# Designing a nanobody against the RNA polymerase omega subunit

Target, DNA-directed RNA polymerase subunit omega: MARVTVQDAVEKIGNRFDLVLVAARRARQIQSGGKDALVPEENDKVTVIALREIEEGLITNQILDVRERQEQQEQQAAEIQAVTAIAEGRR

Starting nanobody, numbered sequentially rather than by an antibody scheme: QVQLVETGGGLVQPGGSLKLSCAASGSLSNLVRMGWYRQAPGKQRELVATMFDDGSIRSEDSVKGRFTISRDNAKNTVYLQMNSLKPEDTAVYYCNAVLDNYYPQAYWGQGTQVTVSS

Modelled complex:
Amino acid sequence: MARVTVQDAVEKIGNRFDLVLVAARRARQIQSGGKDALVPEENDKVTVIALREIEEGLITNQILDVRERQEQQEQQAAEIQAVTAIAEGRR
Amino acid sequence: QVQLVETGGGLVQPGGSLKLSCAASGSLSNLVRMGWYRQAPGKQRELVATMFDDGSIRSEDSVKGRFTISRDNAKNTVYLQMNSLKPEDTAVYYCNAVLDNYYPQAYWGQGTQVTVSS
């Protein structure tokens, strides 16, 4: 059962279109990206969990963008370190 | 990581008061918010009151005017002052903290029982 309505989340985001985009991005992080929910899951579907996170003020586009950039930078650094270690080991 | 320990629960008569405490051990770097949820028998866990790092507060409508959340940053502790308690406030109260270090993550305490009964 949903613990928050779309209208409650729209009031936090300001419009329905931006809400759908933010919720979809966050739901993908939880479903596919290995991120834990920030609110009790309560057997809700992942999109409902994302809406509850947004309604509680925990998730915005800015937060998601920063987190994605940080993860990409860390992956790039790890790849560079791995390549460097291989090159040094050959020597 | 962060461990949360709740104290202050107990049995109280209707109209009474309790003050819950939640002490965090470990680092609270990049705190997003900290506060309280509750779960009554047979119900889902629900938000009661939280305080964001900037001091803004979110409270459930049914507790506004009766419950007050406060925080002592020096002790890494959040408090919930509960006044004018009613039988429907009977629940296990859980402390919650959300931190945004590398990615947002929630931490939960074990819960403290609050029972409001004659």

All structures and changes in binding described here were computed, not measured.

1. Tyr102Glu + Tyr103Thr + Ala106Gly altered CDR3 of the starting nanobody, which had no reliable pose and thus no assignable contacts. Predicted affinity fell. The variant also lacked a dependable pose, so contacts could not explain the decline.

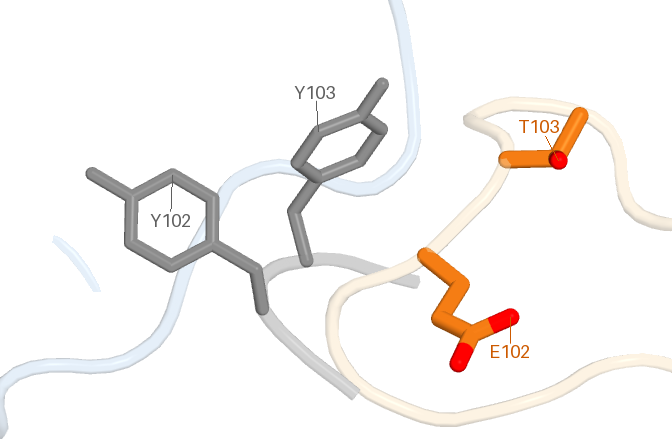
Tyr102Glu + Tyr103Thr in overlay, with no target residue near enough to draw; close-ups show old side chains gray, new ones orange and target residues blue. Only one of the repeated predictions is pictured each time, with dashes for its possible hydrogen bonds; a bond that most other predictions lack is treated as absent in the text.

2. Phe52Ser + Tyr102Gln replaced aromatic residues in CDR2 and CDR3 of the starting design, neither with known partners. The pair was computed to be unfavorable. Placement remained uncertain, leaving the cause unknown.

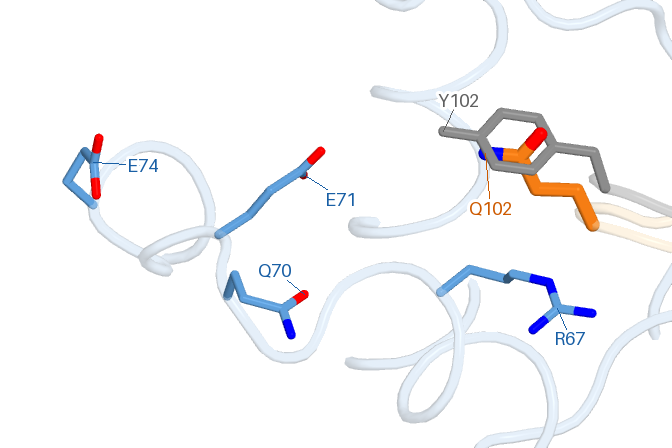
Tyr102Gln with target Arg67, Gln70, Glu71 and Glu74.

3. Arg58Asn + Tyr102Ser put small polar side chains at CDR2 and CDR3 positions without established contacts. Predicted affinity was essentially unchanged. No clear pose emerged, and the starting sequence remained the best design so far.

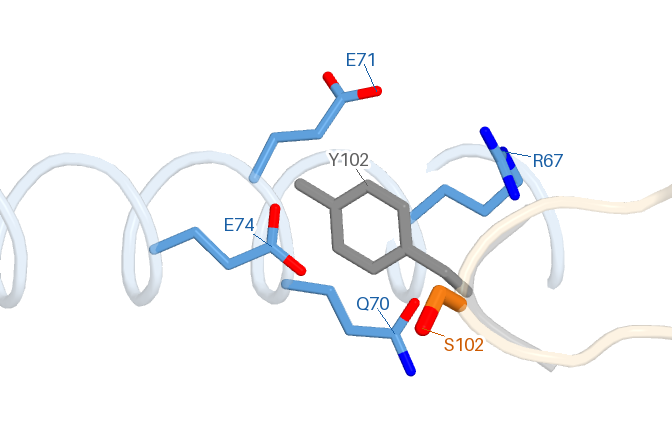
Tyr102Ser with target Arg67, Gln70, Glu71 and Glu74.

4. Phe52Lys + Pro104Gly added a charge to CDR2 and loosened CDR3, again at residues with no defined partners. Predicted affinity rose, and both changes were kept. A credible pose appeared, in which Lys52 hydrogen-bonded to the backbone of target Gly57 and Gly104 grazed target Asp36 and Leu38. The new bond or the freer loop may have helped, but their effects were not separated.

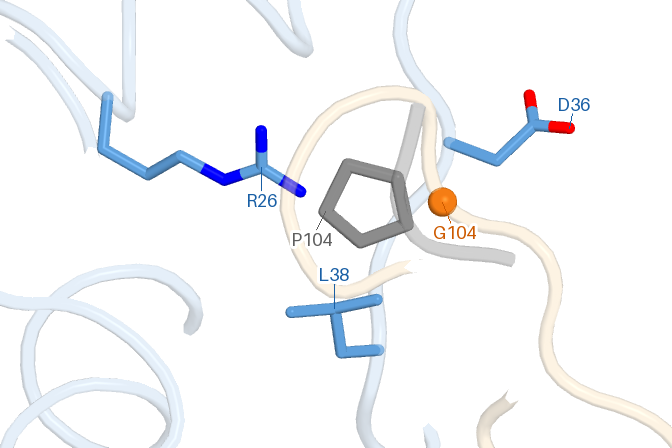
Pro104Gly in overlay, with target Arg26, Asp36 and Leu38.

5. Arg33Ser + Val98Met + Gly104Arg came next. In CDR1, Arg33 had formed a salt bridge with target Glu56 and rested against target Leu58, while Val98 and Gly104 only brushed the target's Leu38 region. The variant was far inferior by the score. Its pose became unreliable, perhaps because serine could replace neither the charge nor the reach of Arg33.

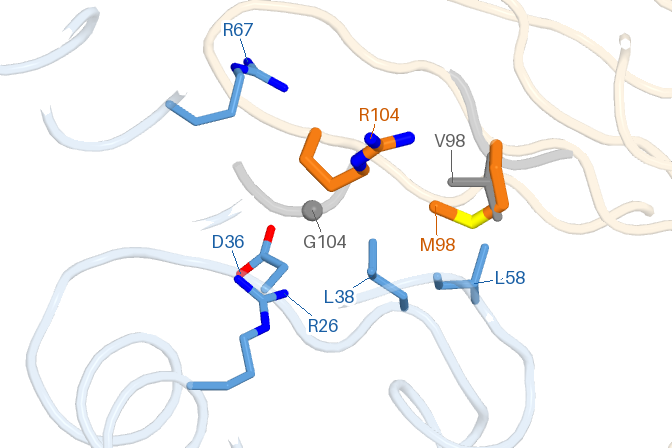
Gly104Arg + Val98Met overlaid on the earlier pose, with target Asp36, Leu38 and Leu58.

6. Arg33Trp + Arg58His + Tyr102Val changed three contacting residues. Arg33 had paired with target Glu56, and the binder's Arg58 with target Glu55, despite the like charge of target Lys12 nearby. Tyr102 had lain against target Lys35, Leu64, Arg67, Glu68 and Glu71, with hydrogen bonds to Glu71 and, through its backbone, Arg26. Predicted affinity fell steeply. No trustworthy pose remained, plausibly because two salt bridges and a broad aromatic contact were given up together.

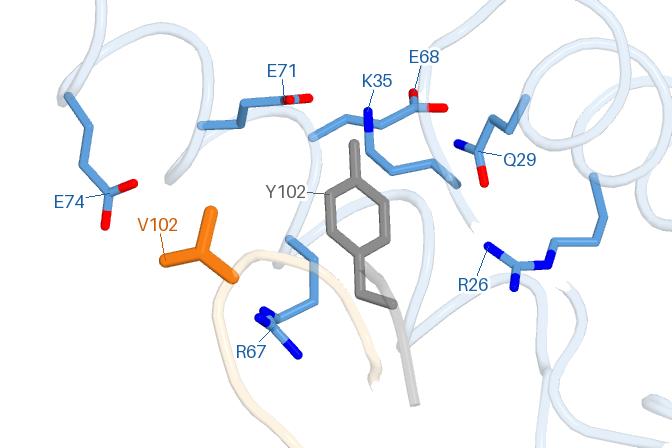
Tyr102Val overlaid on the earlier pose, with target Arg26, Lys35, Arg67 and Glu71.

7. Arg58Phe + Asp100Asn + Tyr103Asp removed the charges that had paired with target Glu55 and Arg67. Tyr103 had touched target Lys35 and Glu71 and shared a backbone hydrogen bond with Asp36. The set was computed to be strongly unfavorable, and the pose was lost. Besides the missing ion pairs, Asp103 may have been repelled by target Glu71.

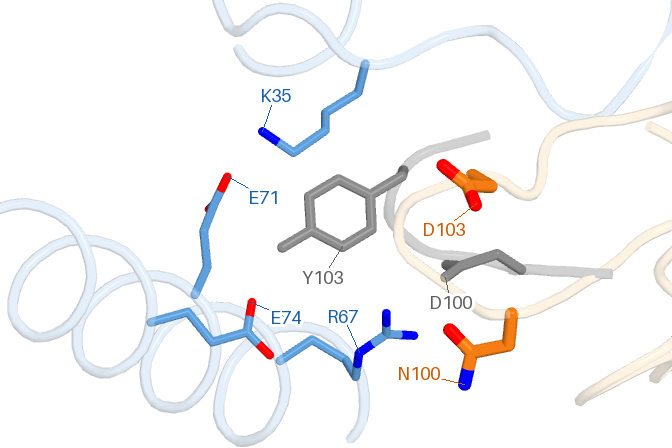
Tyr103Asp + Asp100Asn overlaid on the earlier pose, with target Lys35, Arg67, Glu71 and Glu74.

8. Val32Ala + Asp100Val + Asn101Trp involved a CDR1 residue with no steady contact, the partner of target Arg67, and an asparagine bonded to the backbone of target Leu58. Predicted affinity dropped sharply. The nanobody could no longer be placed reliably, possibly because two polar links were removed at once.

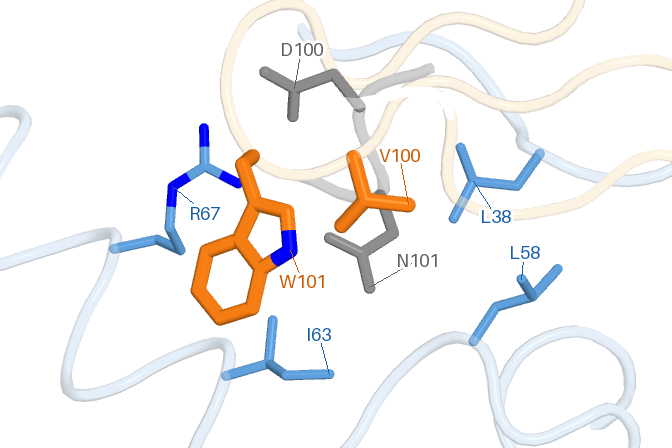
Asn101Trp + Asp100Val overlaid on the earlier pose, with target Leu58, Ile63 and Arg67.

9. Asp100Tyr + Asn101Asp + Tyr102Asp rewrote the CDR3 stretch that had held target Arg67, the Leu58 backbone and the surface around Glu71. By the score, the result was much inferior. It had no settled pose, and a small acid was probably a poor substitute for a ring lying beside two target glutamates.

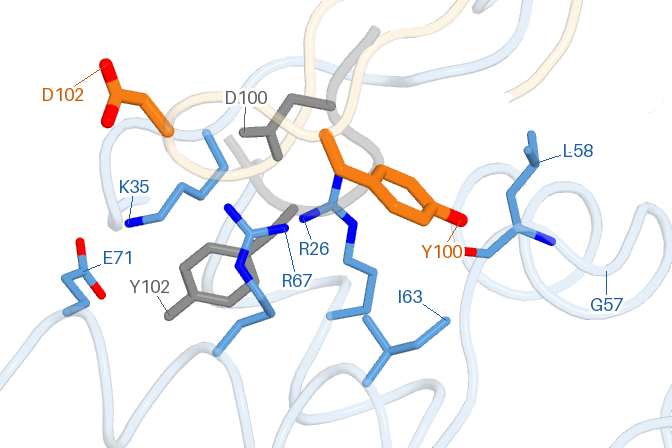
Tyr102Asp + Asp100Tyr overlaid on the earlier pose, with target Lys35, Arg67 and Glu71.

10. Tyr102Phe + Tyr103Arg + Gly104Ser changed both tyrosines that had touched target Lys35 and Glu71, plus the glycine beside target Asp36. Predicted affinity fell a long way, and the pose became doubtful. Phenylalanine kept the ring but lacked the hydroxyl for hydrogen bonding, although either neighboring change could also have been responsible.

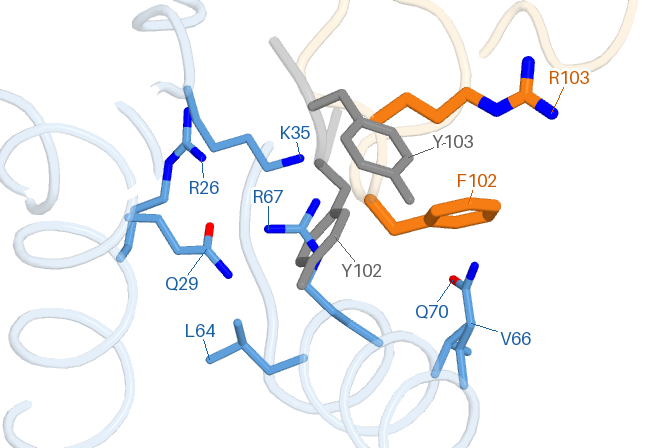
Tyr102Phe + Tyr103Arg with target Arg26, Lys35, Val66 and Arg67.

11. Asn101Tyr + Tyr103Arg replaced the residues that had bonded to the backbones of target Leu58 and Asp36. This pair was computed to be highly unfavorable. With no dependable pose to inspect, the result showed only that the combination did not suit this version of the binder.

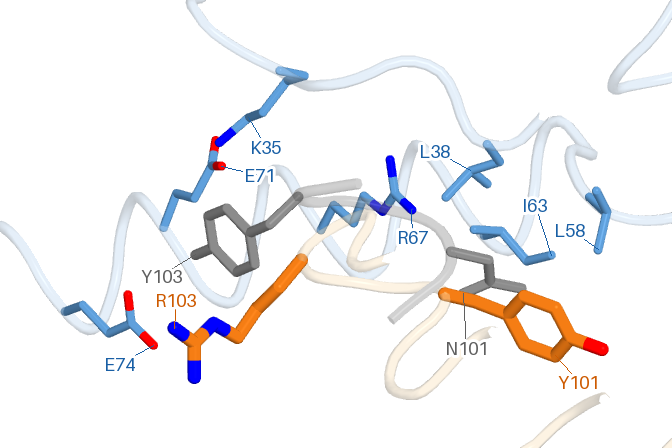
Tyr103Arg + Asn101Tyr with target Lys35, Leu58, Arg67 and Glu74.

12. Tyr102Arg + Tyr103Leu + Gly104Gln exchanged the two rings at target Lys35 and Glu71 and enlarged the residue next to target Leu38. The variant proved far inferior by the score. No convincing pose was found, perhaps because CDR3 had lost so much aromatic surface.

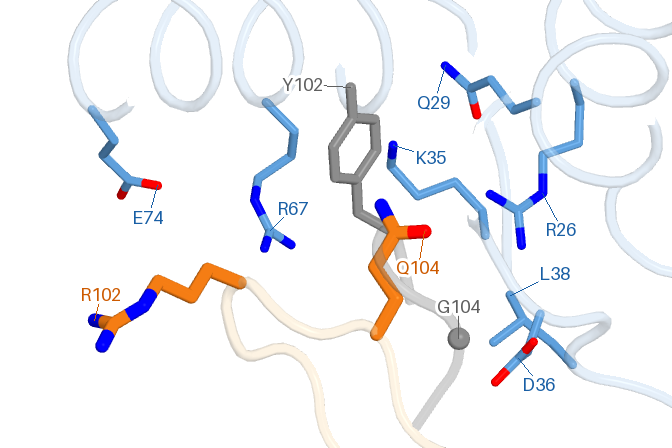
Tyr102Arg + Gly104Gln overlaid on the earlier pose, with target Arg26, Lys35, Asp36 and Leu38.

13. Arg58Asn + Tyr102Asp + Gly104Ile altered the partner of target Glu55, the tyrosine against target Arg67 and Glu71, and the glycine near target Leu38. A large fall in predicted affinity followed, and the placement was uncertain. As in step 6, contacts in both CDR2 and CDR3 had probably been weakened.

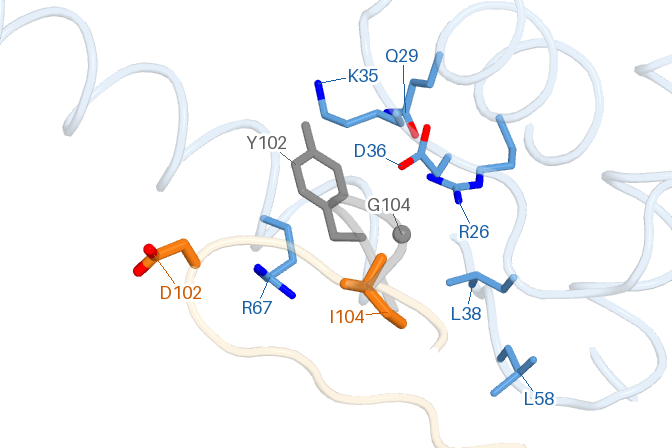
Tyr102Asp + Gly104Ile overlaid on the earlier pose, with target Asp36, Leu38 and Arg67.

14. Arg33Leu + Asp100Glu + Ala106Ile changed the partners of target Glu56 and Arg67, along with an alanine that had skimmed target Ala37 and Leu38. The combination was computed to be very unfavorable and gave no reliable pose. Glu100 preserved its charge, whereas Leu33 could not pair with Glu56, making that loss a plausible cause.

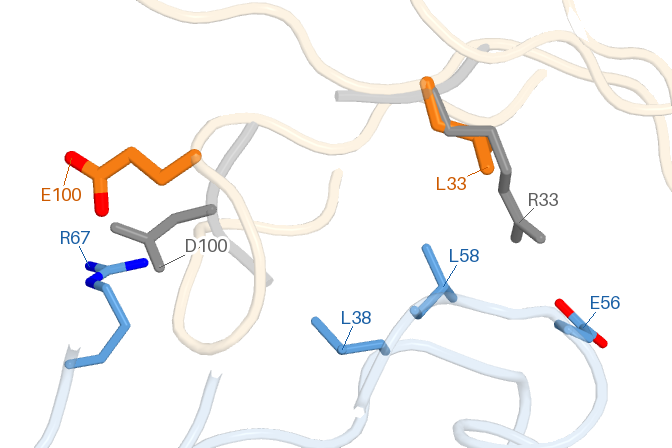
Arg33Leu + Asp100Glu overlaid on the earlier pose, with target Glu56, Leu58 and Arg67.

15. Lys52Trp + Tyr103Arg + Gln105Arg replaced the lysine bonded to target Gly57, the tyrosine at target Lys35 and Glu71, and a glutamine just reaching target Leu38. The variant was superior by the score and became the best design so far. Trp52 lay against target Gly57 and Leu58, and Val98 now met Leu58 too. Arg103 kept the Lys35 contact and Asp36 backbone bond and gained a salt bridge with target Glu74, though it sat near the positive Arg67. Arg105 still only grazed Leu38. Better burial of Leu58 and the new ion pair may both have helped, but steps 10 and 11 showed that Arg103 did not guarantee a gain.

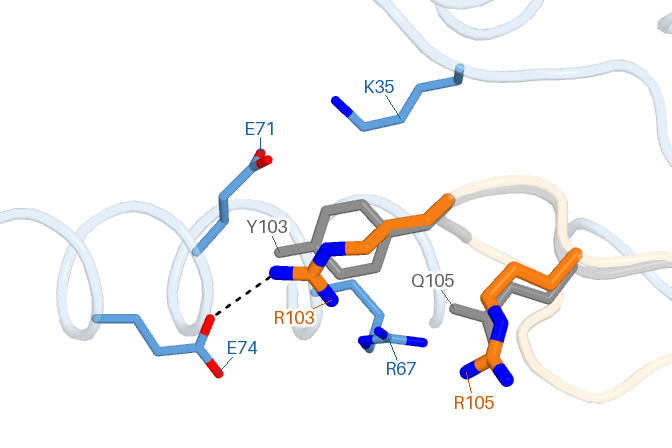
Tyr103Arg + Gln105Arg with target Lys35, Arg67, Glu71 and Glu74.

16. Arg33His + Arg58Tyr + Gly104Tyr placed rings where arginines had paired with target Glu56 and Glu55, and where glycine had lightly touched target Arg26 and Asp36 through Leu38. Predicted affinity fell heavily. The pose was no longer credible, consistent with a need for positive charge at the two glutamates, although Tyr104 may also have crowded the site.

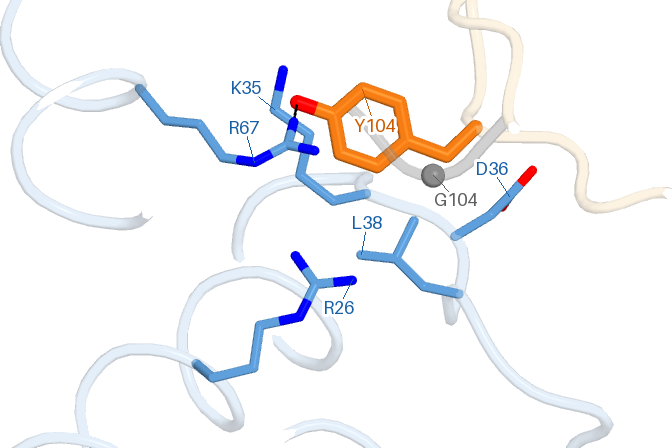
Gly104Tyr with target Arg26, Asp36, Leu38 and Arg67.

17. Val98Ile + Gly104Pro enlarged the residue against target Leu58 and restored proline at the position skimming target Leu38. The pair was computed to be unfavorable and was not kept. Ile98 still met Leu58, Pro104 pressed against Leu38, and framework Gln44 gained hydrogen bonds to target Arg3 and the Glu42 backbone. However, Asn101 lost its bond to the Leu58 backbone, and Tyr102 lost target Arg26 and Lys35. Proline may have shifted the loop at a cost that these gains did not cover.

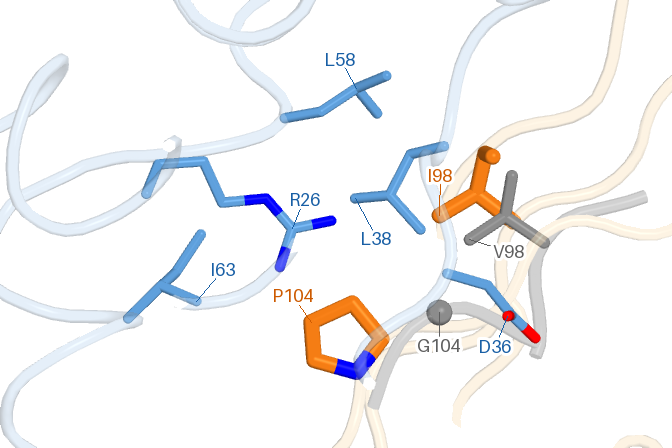
Val98Ile + Gly104Pro with target Asp36, Leu38, Leu58 and Ile63.

18. Val98Ile + Asn101Tyr + Gly104Pro repeated that pair on the step 15 design and also replaced the asparagine bonded to the backbone of target Leu58. Predicted affinity rose, and all three changes were kept. The backbone of Tyr101 hydrogen-bonded to target Arg67, Pro104 lay against Leu38 and Arg67, and Ile98 stayed on Leu58. Tyr102 gave up target Arg26 and Lys35 and gained Val66 and Gln70. Gln44 bonded to the backbone of target Glu42, while Asp100 lost its salt bridge. Only Asn101Tyr distinguished this variant from step 17, so it made the difference in this setting, unlike in step 11. Because its new bond used the backbone, the tyrosine may have acted by reseating the loop.

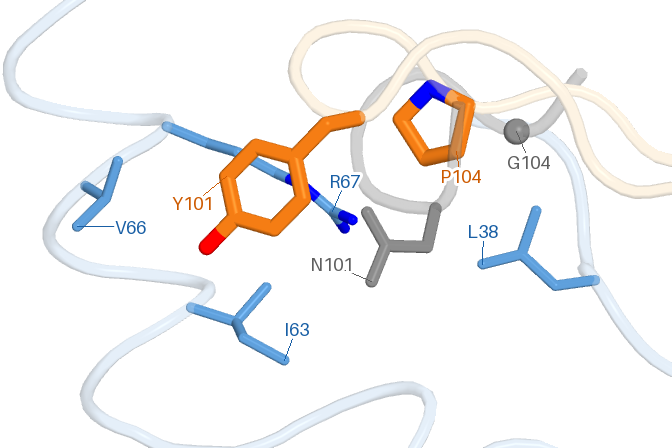
Asn101Tyr + Gly104Pro in overlay, with target Leu38, Ile63, Val66 and Arg67.

The step 18 design was the best overall. It was far superior to the start by the score, and its interface was modelled with moderate confidence. With Pro104 restored, its net changes were Phe52Trp + Val98Ile + Asn101Tyr + Tyr103Arg + Gln105Arg.

Final sequence: QVQLVETGGGLVQPGGSLKLSCAASGSLSNLVRMGWYRQAPGKQRELVATMWDDGSIRSEDSVKGRFTISRDNAKNTVYLQMNSLKPEDTAVYYCNAILDYYRPRAYWGQGTQVTVSS

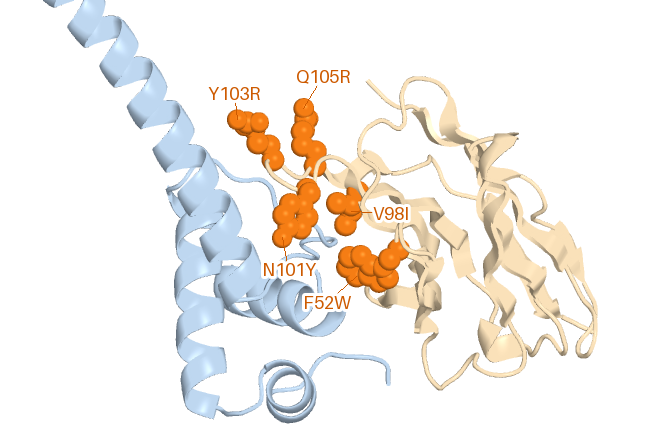
The final complex, with the target pale blue, the binder pale orange and side chains that differ from the start as orange spheres.

The predictions favored arginines facing the target's acidic residues: binder Arg33 at Glu56, Arg58 at Glu55, Arg103 at Glu74 and, in the final model, Arg105 at Asp36. They also favored nonpolar cover for the target's loops, with Trp52 and Ile98 on Leu58, Pro104 and Ala106 on Leu38, and framework Tyr37, Arg45 and Trp108 on Pro40. The polar framework residue Gln44 engaged target Arg3, Glu42 and Asp44. Along the target helix bearing Val66, Arg67 and Gln70, the preferred arrangement was tyrosine at binder positions 101 and 102, with proline at 104 favorable only alongside Tyr101.

The predictions argued against replacing binder Arg33, Arg58 or Tyr102, putting acids at 102 or 103, or placing large side chains at 104. Once a pose existed, every variant that did so fared much worse. Each carried several changes, however, so these cautions apply more firmly to the combinations than to any one residue.